# Antibody Fv replacements against an acyltransferase

Target acyltransferase: MIEDDVVIGPNVTLIGASHKKEDIAKYGKVVTTTKGKITVKKGSWIGAGSIILPNVTIHEGAVVGAGAVVTKDVEPYTIVAGVPARKIGVVK

Starting Fv, numbered sequentially along each chain: VH: QVQLQQSGPGLVKPSGTLSLTCAVSGASDPGNAWWSWVRQSPGRGLEWIGGITGLGITFYSPSLKSRVTMSVDQPKNQFSLHLTSVTAADTAVYYCARYDDLDSYWGQGTLVTVSS VL: DIQLTQSPSSLSVSVGDRVTITCRASQAILLVLAWYQQKPGKAPKLLLYASTILGSGVPSRFSGSGSGTDFTLTISSLQPEDFATYYCQHFNKVHFFGGGTKVEIK

Here is the predicted structure of the unmutated complex.
């Protein structure tokens, strides 16, 4: 589920149990899994080329750095980066 | 608590294949974890070999990319390293590792010697 | 590729000394940098990441600074258990380690 005011860069991969048609159009490649869903909360920003794993929530106002691999939930108003993604700062 | 146990042969012949396995216990979500192989030799220090998720998404060191594969066996909570065409330069202590925000978990290390 | 250059390669110091170790990246890496401690015969241990954030259970005498290309690890008052080798690491899609800095008893 993707909320309003979300920015998703090109070539972001969301690996989940199901995807809306509009979300599938954002993939460069479809990855099928039986794992849980991904939730992207309002106001968040997902950098280009990132990979978001199943059962991950990107919370309100969070920032995912380009090319990150997000393996667990991202707290509201935090900045994560790297592989695996780790908190490197805060927003606000 | 996450624990990593390594297994695999400590002696490999030149031009052969180095194969190691890391068994994981105590992990709450091994499918979403990020696992890495790192090696250490006396002349080269720590060297990252590559990383893999429980779903099989891999990134490899560019210097080893042509010779390395990693795989995961989700039912067994194990992940494996294969390095082909080995030479004496591949003699090292090999570690598997898992990273969290504030923690790193490492296997015990396996000395692999490449020798006739 | 990113190269990480650590200085110095080794130090001879005494308990209680202030120790500073530097890591220089060949290009800007923002805050995607970590520091590890390794004692002989042991696996590395995470000390801090994002230049300044301490890992779990790491004593407050360890601190870090820097951003972009130049990073430092500081031990404010060296303890006997701090004699070890220290490595910096960039942890993006490709991981790179510095060459290490060995901190030895004088």
């Amino acid at each position: 589920m993707i909320e309003d005011d979300v920015v998703i860069g090109p070539n972001v991969t969301l690996i989940g149990a199901s995807h809306k048609k509009e979300d599938i159009a954002k993939y460069g490649k479809v990855v099928t899994t039986t794992k849980g869903k991904i939730t992207v909360k309002k106001g968040s920003w997902i950098g280009a080329g990132s990979i978001i794993l199943p059962n991950v929530t990107i919370h309100e106002g969070a920032v995912v750095g380009a090319g990150a691999v997000v393996t667990k939930d991202v707290e509201p108003y935090t900045i994560v980066a790297g592989v695996p993604a780790r908190k490197i700062g805060v927003v606000k | 608590q996450v624990q990593l146990q390594q297994s695999g042969p400590g002696l490999v012949k030149p031009s052969g294949t180095l194969s190691l396995t890391c068994a994981v216990s105590g992990a709450s979500d091994p499918g979403n974890a990020w696992w890495s192989w790192v090696r250490q030799s006396p002349g080269r220090g720590l060297e990252w070999i590559g990383g893999i998720t429980g779903l099989g998404i891999t990134f490899y060191s560019p210097s080893l990319k042509s010779r390395v594969t990693m795989s995961v066996d989700q039912p067994k909570n194990q992940f494996s390293l294969h390095l082909t065409s080995v030479t004496a330069a591949d003699t090292a202590v090999y570690y598997c590792a898992r990273y969290d925000d504030l923690d790193s978990y490492w296997g015990q290390g396996t000395l692999v010697t490449v020798s006739s | 590729d990113i190269q990480l250059t650590q200085s110095p390669s080794s130090l001879s110091v005494s308990v209680g000394d202030r120790v500073t170790i530097t890591c220089r990246a060949s290009q800007a890496i923002l805050l995607v940098l970590a520091w590890y401690q390794q004692k002989p015969g042991k696996a590395p241990k995470l000390l801090l990441y994002a230049s300044t954030i301490l890992g779990s259970g790491v004593p407050s005498r360890f601190s870090g600074s820097g951003s972009g290309t130049d990073f430092t690890l500081t031990i404010s008052s060296l303890q006997p258990e701090d004699f070890a080798t220290y490595y910096c690491q960039h942890f993006n899609k490709v991981h790179f380690f510095g060459g290490g800095t060995k901190v030895e008893i004088k």

None of these binders has been made or tested; all structures and binding effects are predictions.

## The light chain around target V83 and R86

With light F91→W, the binder's hold on the target is predicted to stay about the same. In the starting design, which is the first reference, this CDR-L3 phenylalanine lies against target G82 and R86 and shares a backbone hydrogen bond with target V83. Tryptophan keeps the bond but loses the packing, and heavy F59 and light K93 lose contact with target I51 and G67, respectively. A new contact between light V32 and target A81 may compensate. The reference is unchanged.

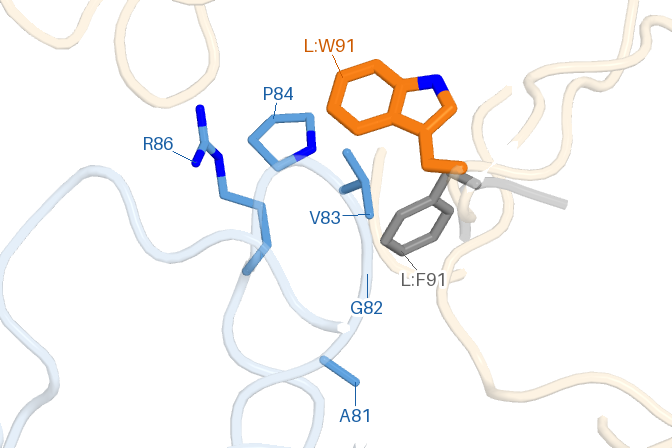
Light F91→W beside target G82, V83 and R86, with the old side chain gray, the new one orange and target residues blue. In every panel, a dashed line is a polar contact in that particular model; some don't hold up in repeat predictions, and the text doesn't count them.

The candidate bearing light F91→Y is predicted to engage the target more tightly than the reference does. Tyrosine preserves the packing against target G82 and R86 and the bond to target V83, while heavy D100 gains a backbone hydrogen bond to target R86. A ring of the same size with a polar tip plausibly suits a site beside an arginine. This candidate becomes the reference.

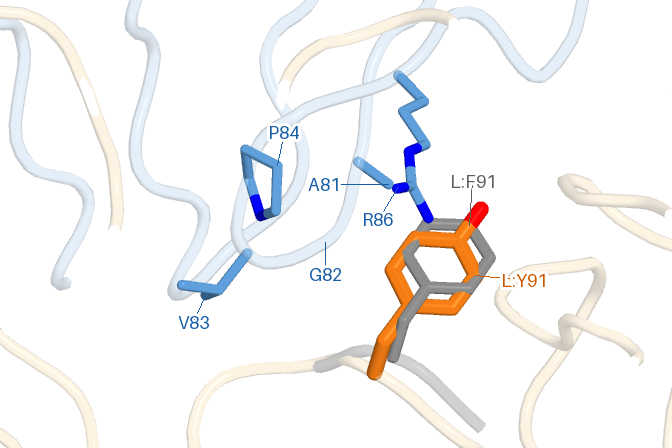
Light F91→Y with target G82, V83, P84 and R86.

If light Y49→H goes ahead, the reference is expected to be roughly matched as a binder. Either ring at this framework position rests against target R86. Heavy N32 picks up packing with target T71, while heavy D100 loses its bond to target R86. With no clear net gain, light Y49 stays.

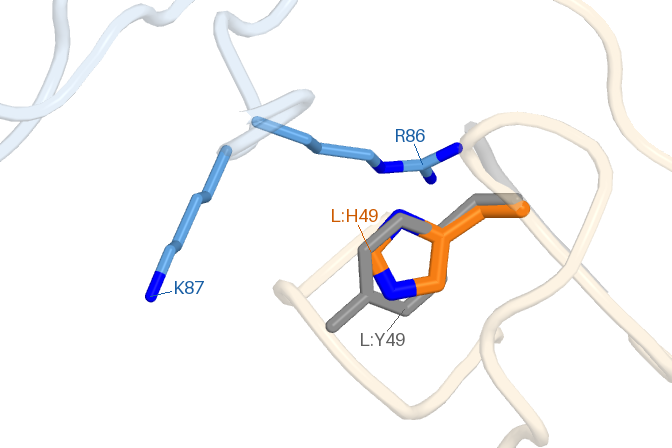
Light Y49→H next to target R86 and K87.

## CDR-H1 and CDR-L3 at target V83

For the heavy W34→Y candidate, the modelled interface binds much as before. The CDR-H1 tryptophan covers a nonpolar patch formed by target V69, V83 and P84, and the smaller tyrosine reaches only the latter two. The full indole therefore seems dispensable, though tyrosine offers no advantage and is not adopted.

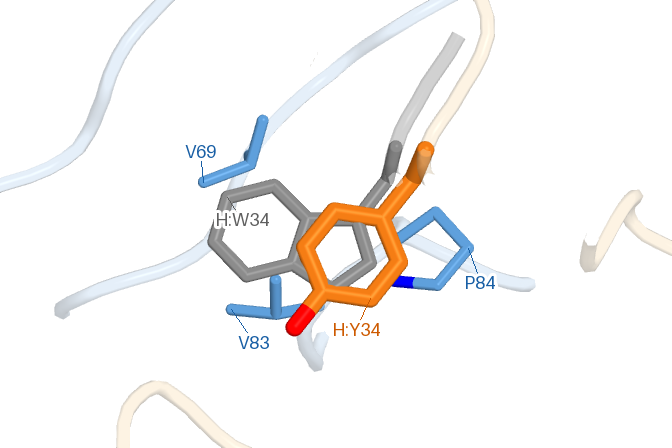
Heavy W34→Y facing target V69, V83 and P84.

The predicted effect of light N92→G on binding is favorable. The asparagine only grazes target A66, G67, A68, G82 and V83, and glycine leaves just a faint contact with the last. Heavy N32 gains packing with target T71, but heavy L55 loses target K35, heavy Y99 loses its packing with target P84, and heavy D100 loses its bond to target R86. These contacts do not explain the gain; removing a poorly engaged side chain may let CDR-L3 settle more easily. Light G92 joins light Y91 in the reference.

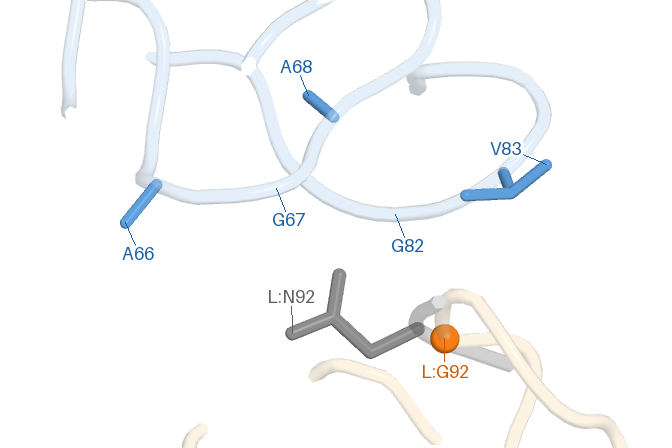
Light N92→G near target A66, G67, A68, G82 and V83.

## Heavy-chain loops around target L53 and P54

The combination heavy N32→L + heavy L55→I + light G92→D is predicted to lower affinity sharply. Heavy N32 packs against target L53 and T71 and hydrogen-bonds to the backbone of target P54 and T71. Leucine's side chain cannot make those bonds and hardly meets the surface. Heavy I55 trades target P54 for I15 and L53, while light D92 brings a charge near target G67 and V83 with little contact. Lost polar anchoring is a plausible cause, but the replacements cannot be judged separately here. None is kept.

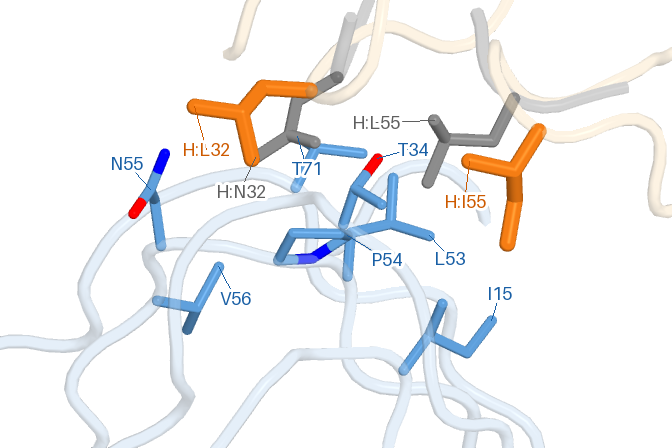
Heavy N32→L + heavy L55→I among target I15, L53, P54 and T71.

With heavy N32→Y + heavy D101→Y + light K93→N present, the binder's hold is expected to loosen greatly. Heavy Y32 lies against target K35 and P54 without asparagine's hydrogen bonds. Heavy Y101 gives up the salt bridge to target K72, instead packing against target R86 and K87 and bonding to the latter's backbone. Light N93 stays on target G67 and adds a hydrogen bond to its backbone. The new contacts apparently fail to repay the lost polar ones, and the reference stands.

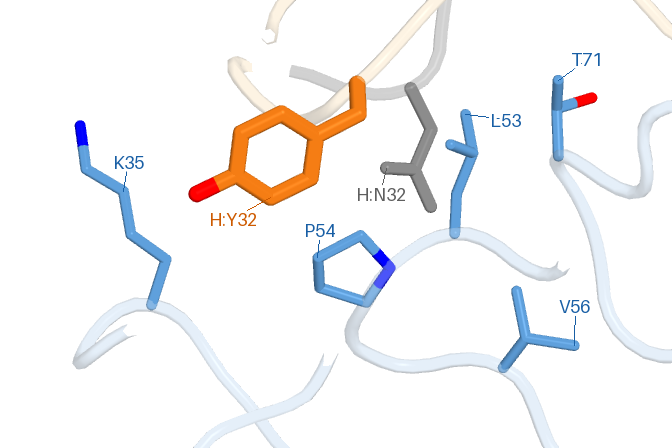
Heavy N32→Y with target K35, L53, P54 and T71.

The binder bearing heavy T53→I + heavy L55→N + heavy I57→H is computed to engage the target less tightly than the reference. Heavy I53 meets target L53 just as threonine does. Heavy N55, however, loses target P54, and heavy H57 merely brushes target I51 where isoleucine rests on both target I15 and I51. This hydrophobic surface probably prefers nonpolar partners in CDR-H2, although no replacement is tested alone. The candidate is set aside.

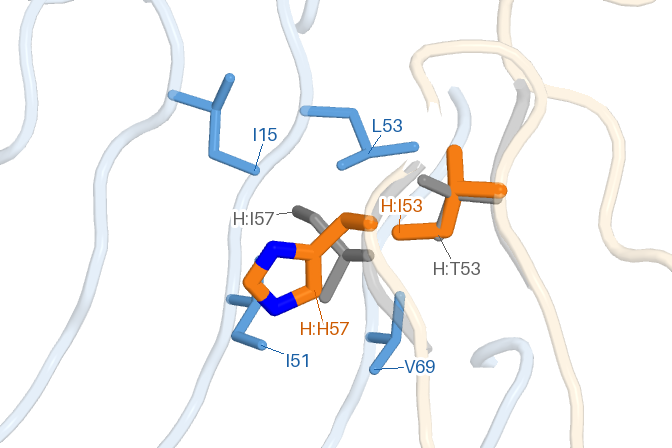
Heavy T53→I + heavy I57→H opposite target I15, I51, L53 and V69.

## Light position 91, CDR-L1 and CDR-H2

If light Y91→F goes ahead, the reference is predicted to be the better binder. Phenylalanine makes the same contacts with target G82, V83 and R86, so contacts do not account for the loss. The reversal does support a preference for the hydroxyl. That preference seems independent of the bond from heavy D100 to target R86, which this reference already lacks. Tyrosine stays.

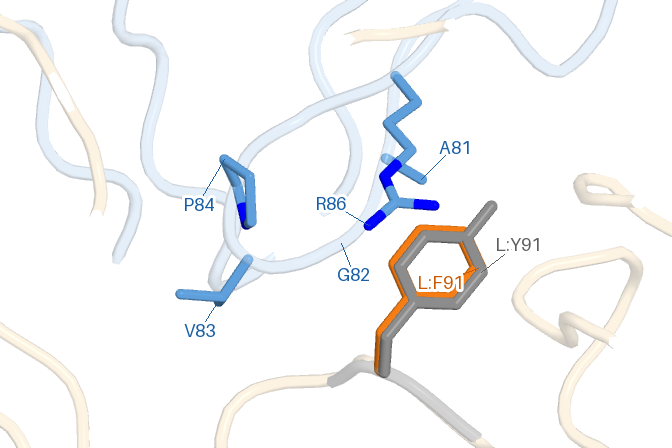
Light Y91→F beside target G82, V83 and R86.

For heavy L55→F + light L31→Y + light Y91→S, the modelled interface binds far worse. Heavy F55 keeps target P54 and adds target T34, and light Y31 sits against target I88 as leucine does. Light S91 retains the backbone bond to target V83 but has no ring to cover target G82 and R86. That loss is the likeliest cause, though it is not isolated, and it comes with gains elsewhere, including light V32 against target G82. The reference is retained.

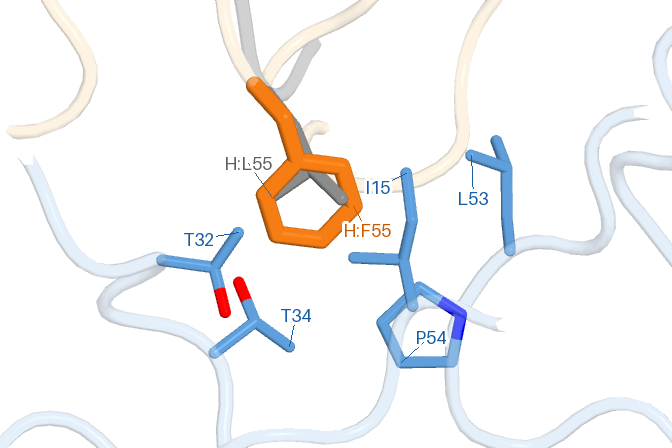
Heavy L55→F near target I15, T34, L53 and P54.

## Heavy position 32 beside target T71

The computed effect of heavy N32→V on binding is unfavorable. Valine only skims target L53, P54 and T71, losing both asparagine's packing and its hydrogen bonds. New contacts from heavy L55 and Q74 to target K35, and from heavy Y99 to target P84, do not make up for it. A short nonpolar side chain seems ill suited to these backbone groups, and asparagine stays.

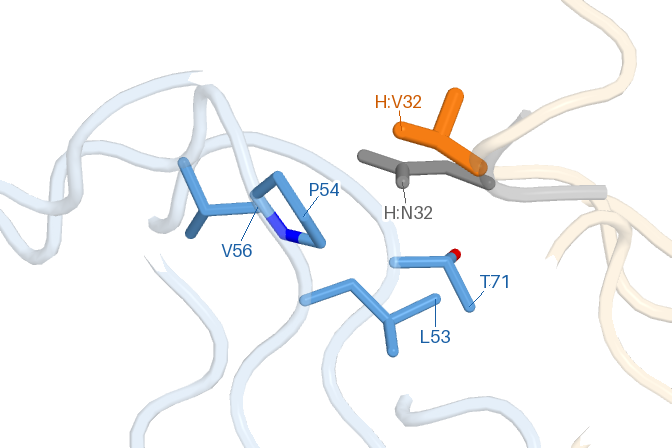
Heavy N32→V facing target L53, P54 and T71.

Heavy N32→D is predicted to roughly preserve affinity. Aspartate also gives up asparagine's contacts, but it settles against target K72, whose positive charge may offer compensation. Light V32 additionally reaches target A81. The original hydrogen bonds thus appear replaceable when a polar side chain finds another partner. The reference does not change.

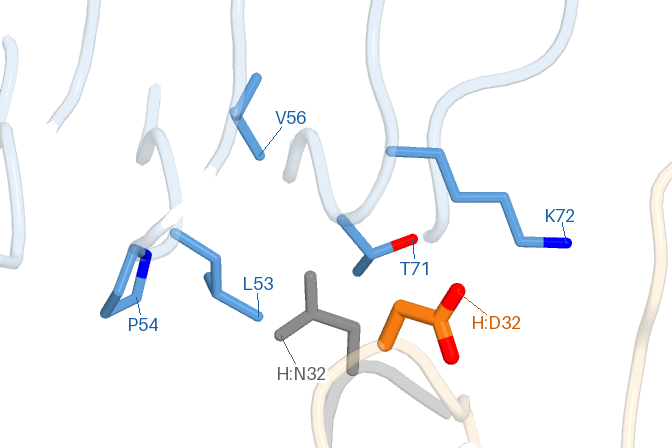
Heavy N32→D with target P54, T71 and K72.

## Heavy-chain loops at target K35, K72 and P84

With heavy W34→I + heavy G54→Y + heavy Y99→E present, the binder's hold is predicted to tighten. Heavy I34 contacts target V69, V83 and P84, whereas the tryptophan in this reference reaches only the latter two. Heavy Y54 lays a ring against target K35 where glycine has no lasting contact, and heavy E99 packs against target P84, which tyrosine only grazes.

Nearby, heavy D100 forms a salt bridge with target K72, and heavy D100 and D103 gain backbone hydrogen bonds to target R86. Removing two bulky rings may let the acidic CDR-H3 sit closer to these basic residues, but the credit belongs to the set. All three replacements enter the reference.

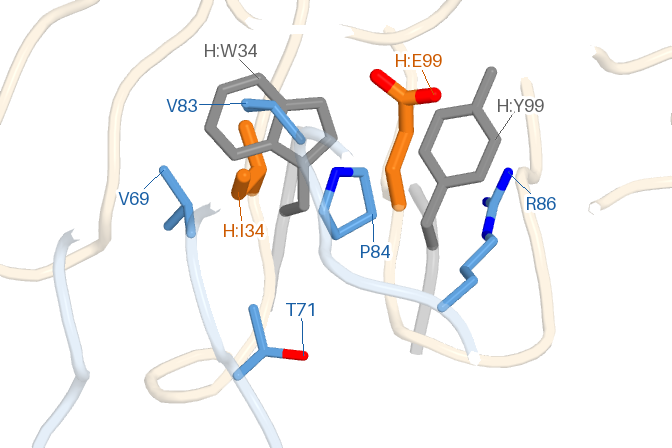
Heavy W34→I + heavy Y99→E around target V69, V83, P84 and R86.

The candidate bearing heavy N32→K is expected to engage the target about as tightly as the reference. In this background, the asparagine makes just a backbone hydrogen bond to target K72. Lysine bonds to the backbone of target N55, makes a backbone bond with target T71 and lies along target K72. The exchange of polar contacts seems even, and it is not carried forward.

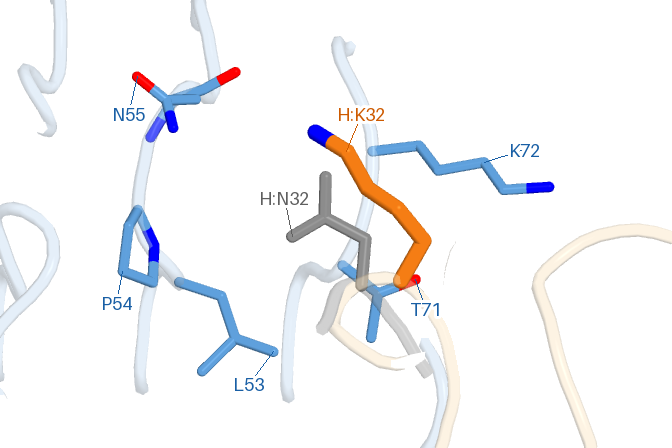
Heavy N32→K beside target N55, T71 and K72.

If heavy G56→D goes ahead, the reference is predicted to be about matched. Neither residue at this CDR-H2 position keeps in contact with the target, which probably explains the tolerance. Heavy Q74 gains a hydrogen bond to target K35 without evident benefit, so glycine remains.

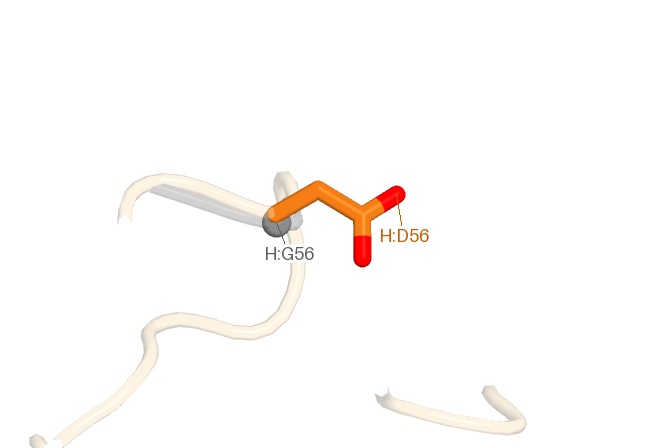
Heavy G56→D, with no target residue near enough to be drawn.

For heavy N32→K + heavy D101→P + heavy S104→A, the modelled interface binds essentially no differently. Heavy K32 again meets target T71 and K72. Heavy P101 keeps aspartate's packing against target K72 and adds a backbone bond to target R86, which heavy position 104 scarcely reaches with either residue. Heavy D100 loses its salt bridge to target K72, so gains and losses may cancel. The reference stands.

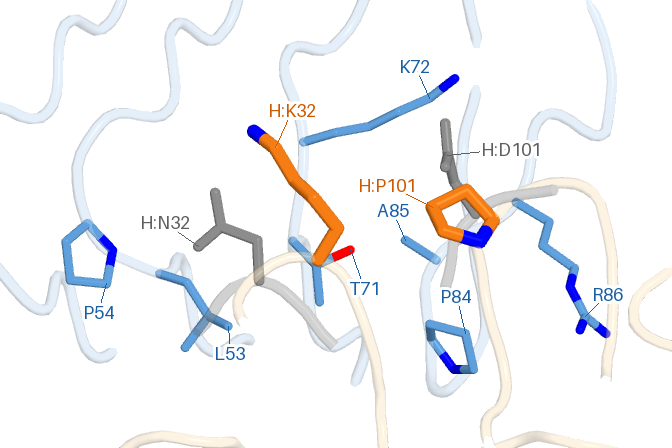
Heavy D101→P + heavy N32→K with target T71, K72, P84 and R86.

## The margins of CDR-L3 and CDR-H1

Light G92→A has no clear effect on predicted binding. Both residues make only glancing contact with target G82 and V83, and heavy I57 loses target I15 at no apparent cost. Since a methyl group is tolerated, the earlier gain here may reflect small size more than glycine's particular flexibility. Glycine is kept.

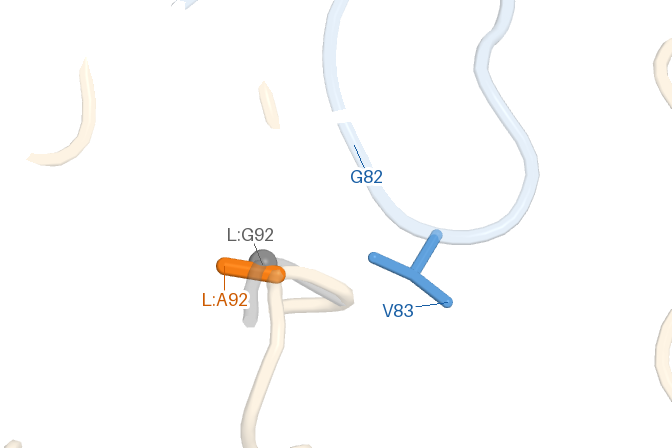
Light G92→A near target G82 and V83.

Heavy A33→P is computed to leave affinity about where it is. Alanine has only a marginal contact with target T71, and proline has no persistent contact, so there is probably little to lose. The replacement is not adopted.

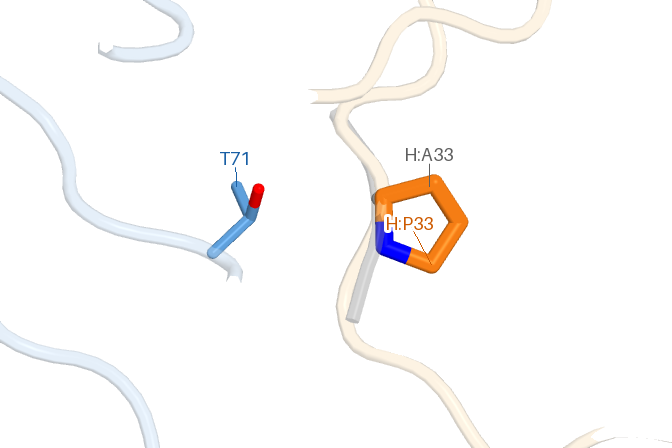
Heavy A33→P next to target T71.

## The whole interface

The best design overall carries heavy W34→I + heavy G54→Y + heavy Y99→E + light F91→Y + light N92→G. It is predicted to bind far better than the starting Fv, and its interface is modelled with confidence.

Final Fv: VH: QVQLQQSGPGLVKPSGTLSLTCAVSGASDPGNAIWSWVRQSPGRGLEWIGGITYLGITFYSPSLKSRVTMSVDQPKNQFSLHLTSVTAADTAVYYCAREDDLDSYWGQGTLVTVSS VL: DIQLTQSPSSLSVSVGDRVTITCRASQAILLVLAWYQQKPGKAPKLLLYASTILGSGVPSRFSGSGSGTDFTLTISSLQPEDFATYYCQHYGKVHFFGGGTKVEIK

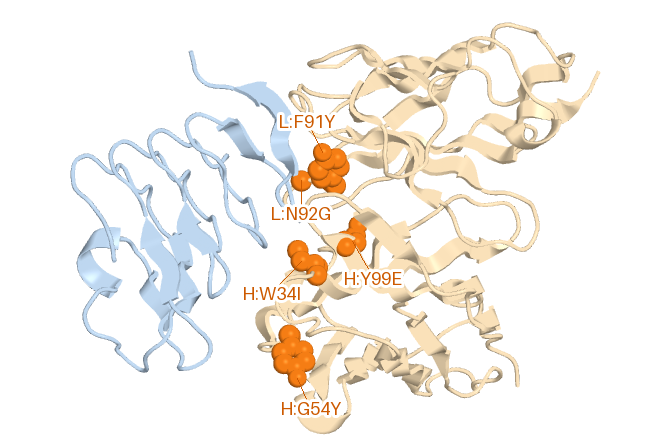
The final complex, with the target pale blue, the binder pale orange and side chains that differ from the start as orange spheres.

On the light chain, the predictions favor tyrosine at position 91, covering target G82 and R86 while its backbone pairs with target V83. They also favor a small neighbor at 92, either glycine or alanine. Light H95 bonds to the backbone of target V83, light Y49 supports target R86, and light L31 and A50 cover target I88.

On the heavy chain, they favor nonpolar side chains over the target's hydrophobic surface: heavy I34 on target V69, V83 and P84, and heavy L55, I57 and F59 across target P54, I15, I51 and V69. Heavy T53 meets target L53, and heavy Y54 meets target K35. An acidic CDR-H3 faces target K72 and R86, with heavy D100 supplying the salt bridge. Heavy I34, Y54 and E99 are supported only as a group.

Heavy position 32 is predicted to do best with a polar or charged residue, such as asparagine, aspartate or lysine. The predictions argue against valine there, and against returning light 91 to phenylalanine. Less certainly, because the evidence comes from combined replacements, they argue against leucine or tyrosine at heavy 32, polar residues at heavy 55 and 57, and serine in place of the ring at light 91.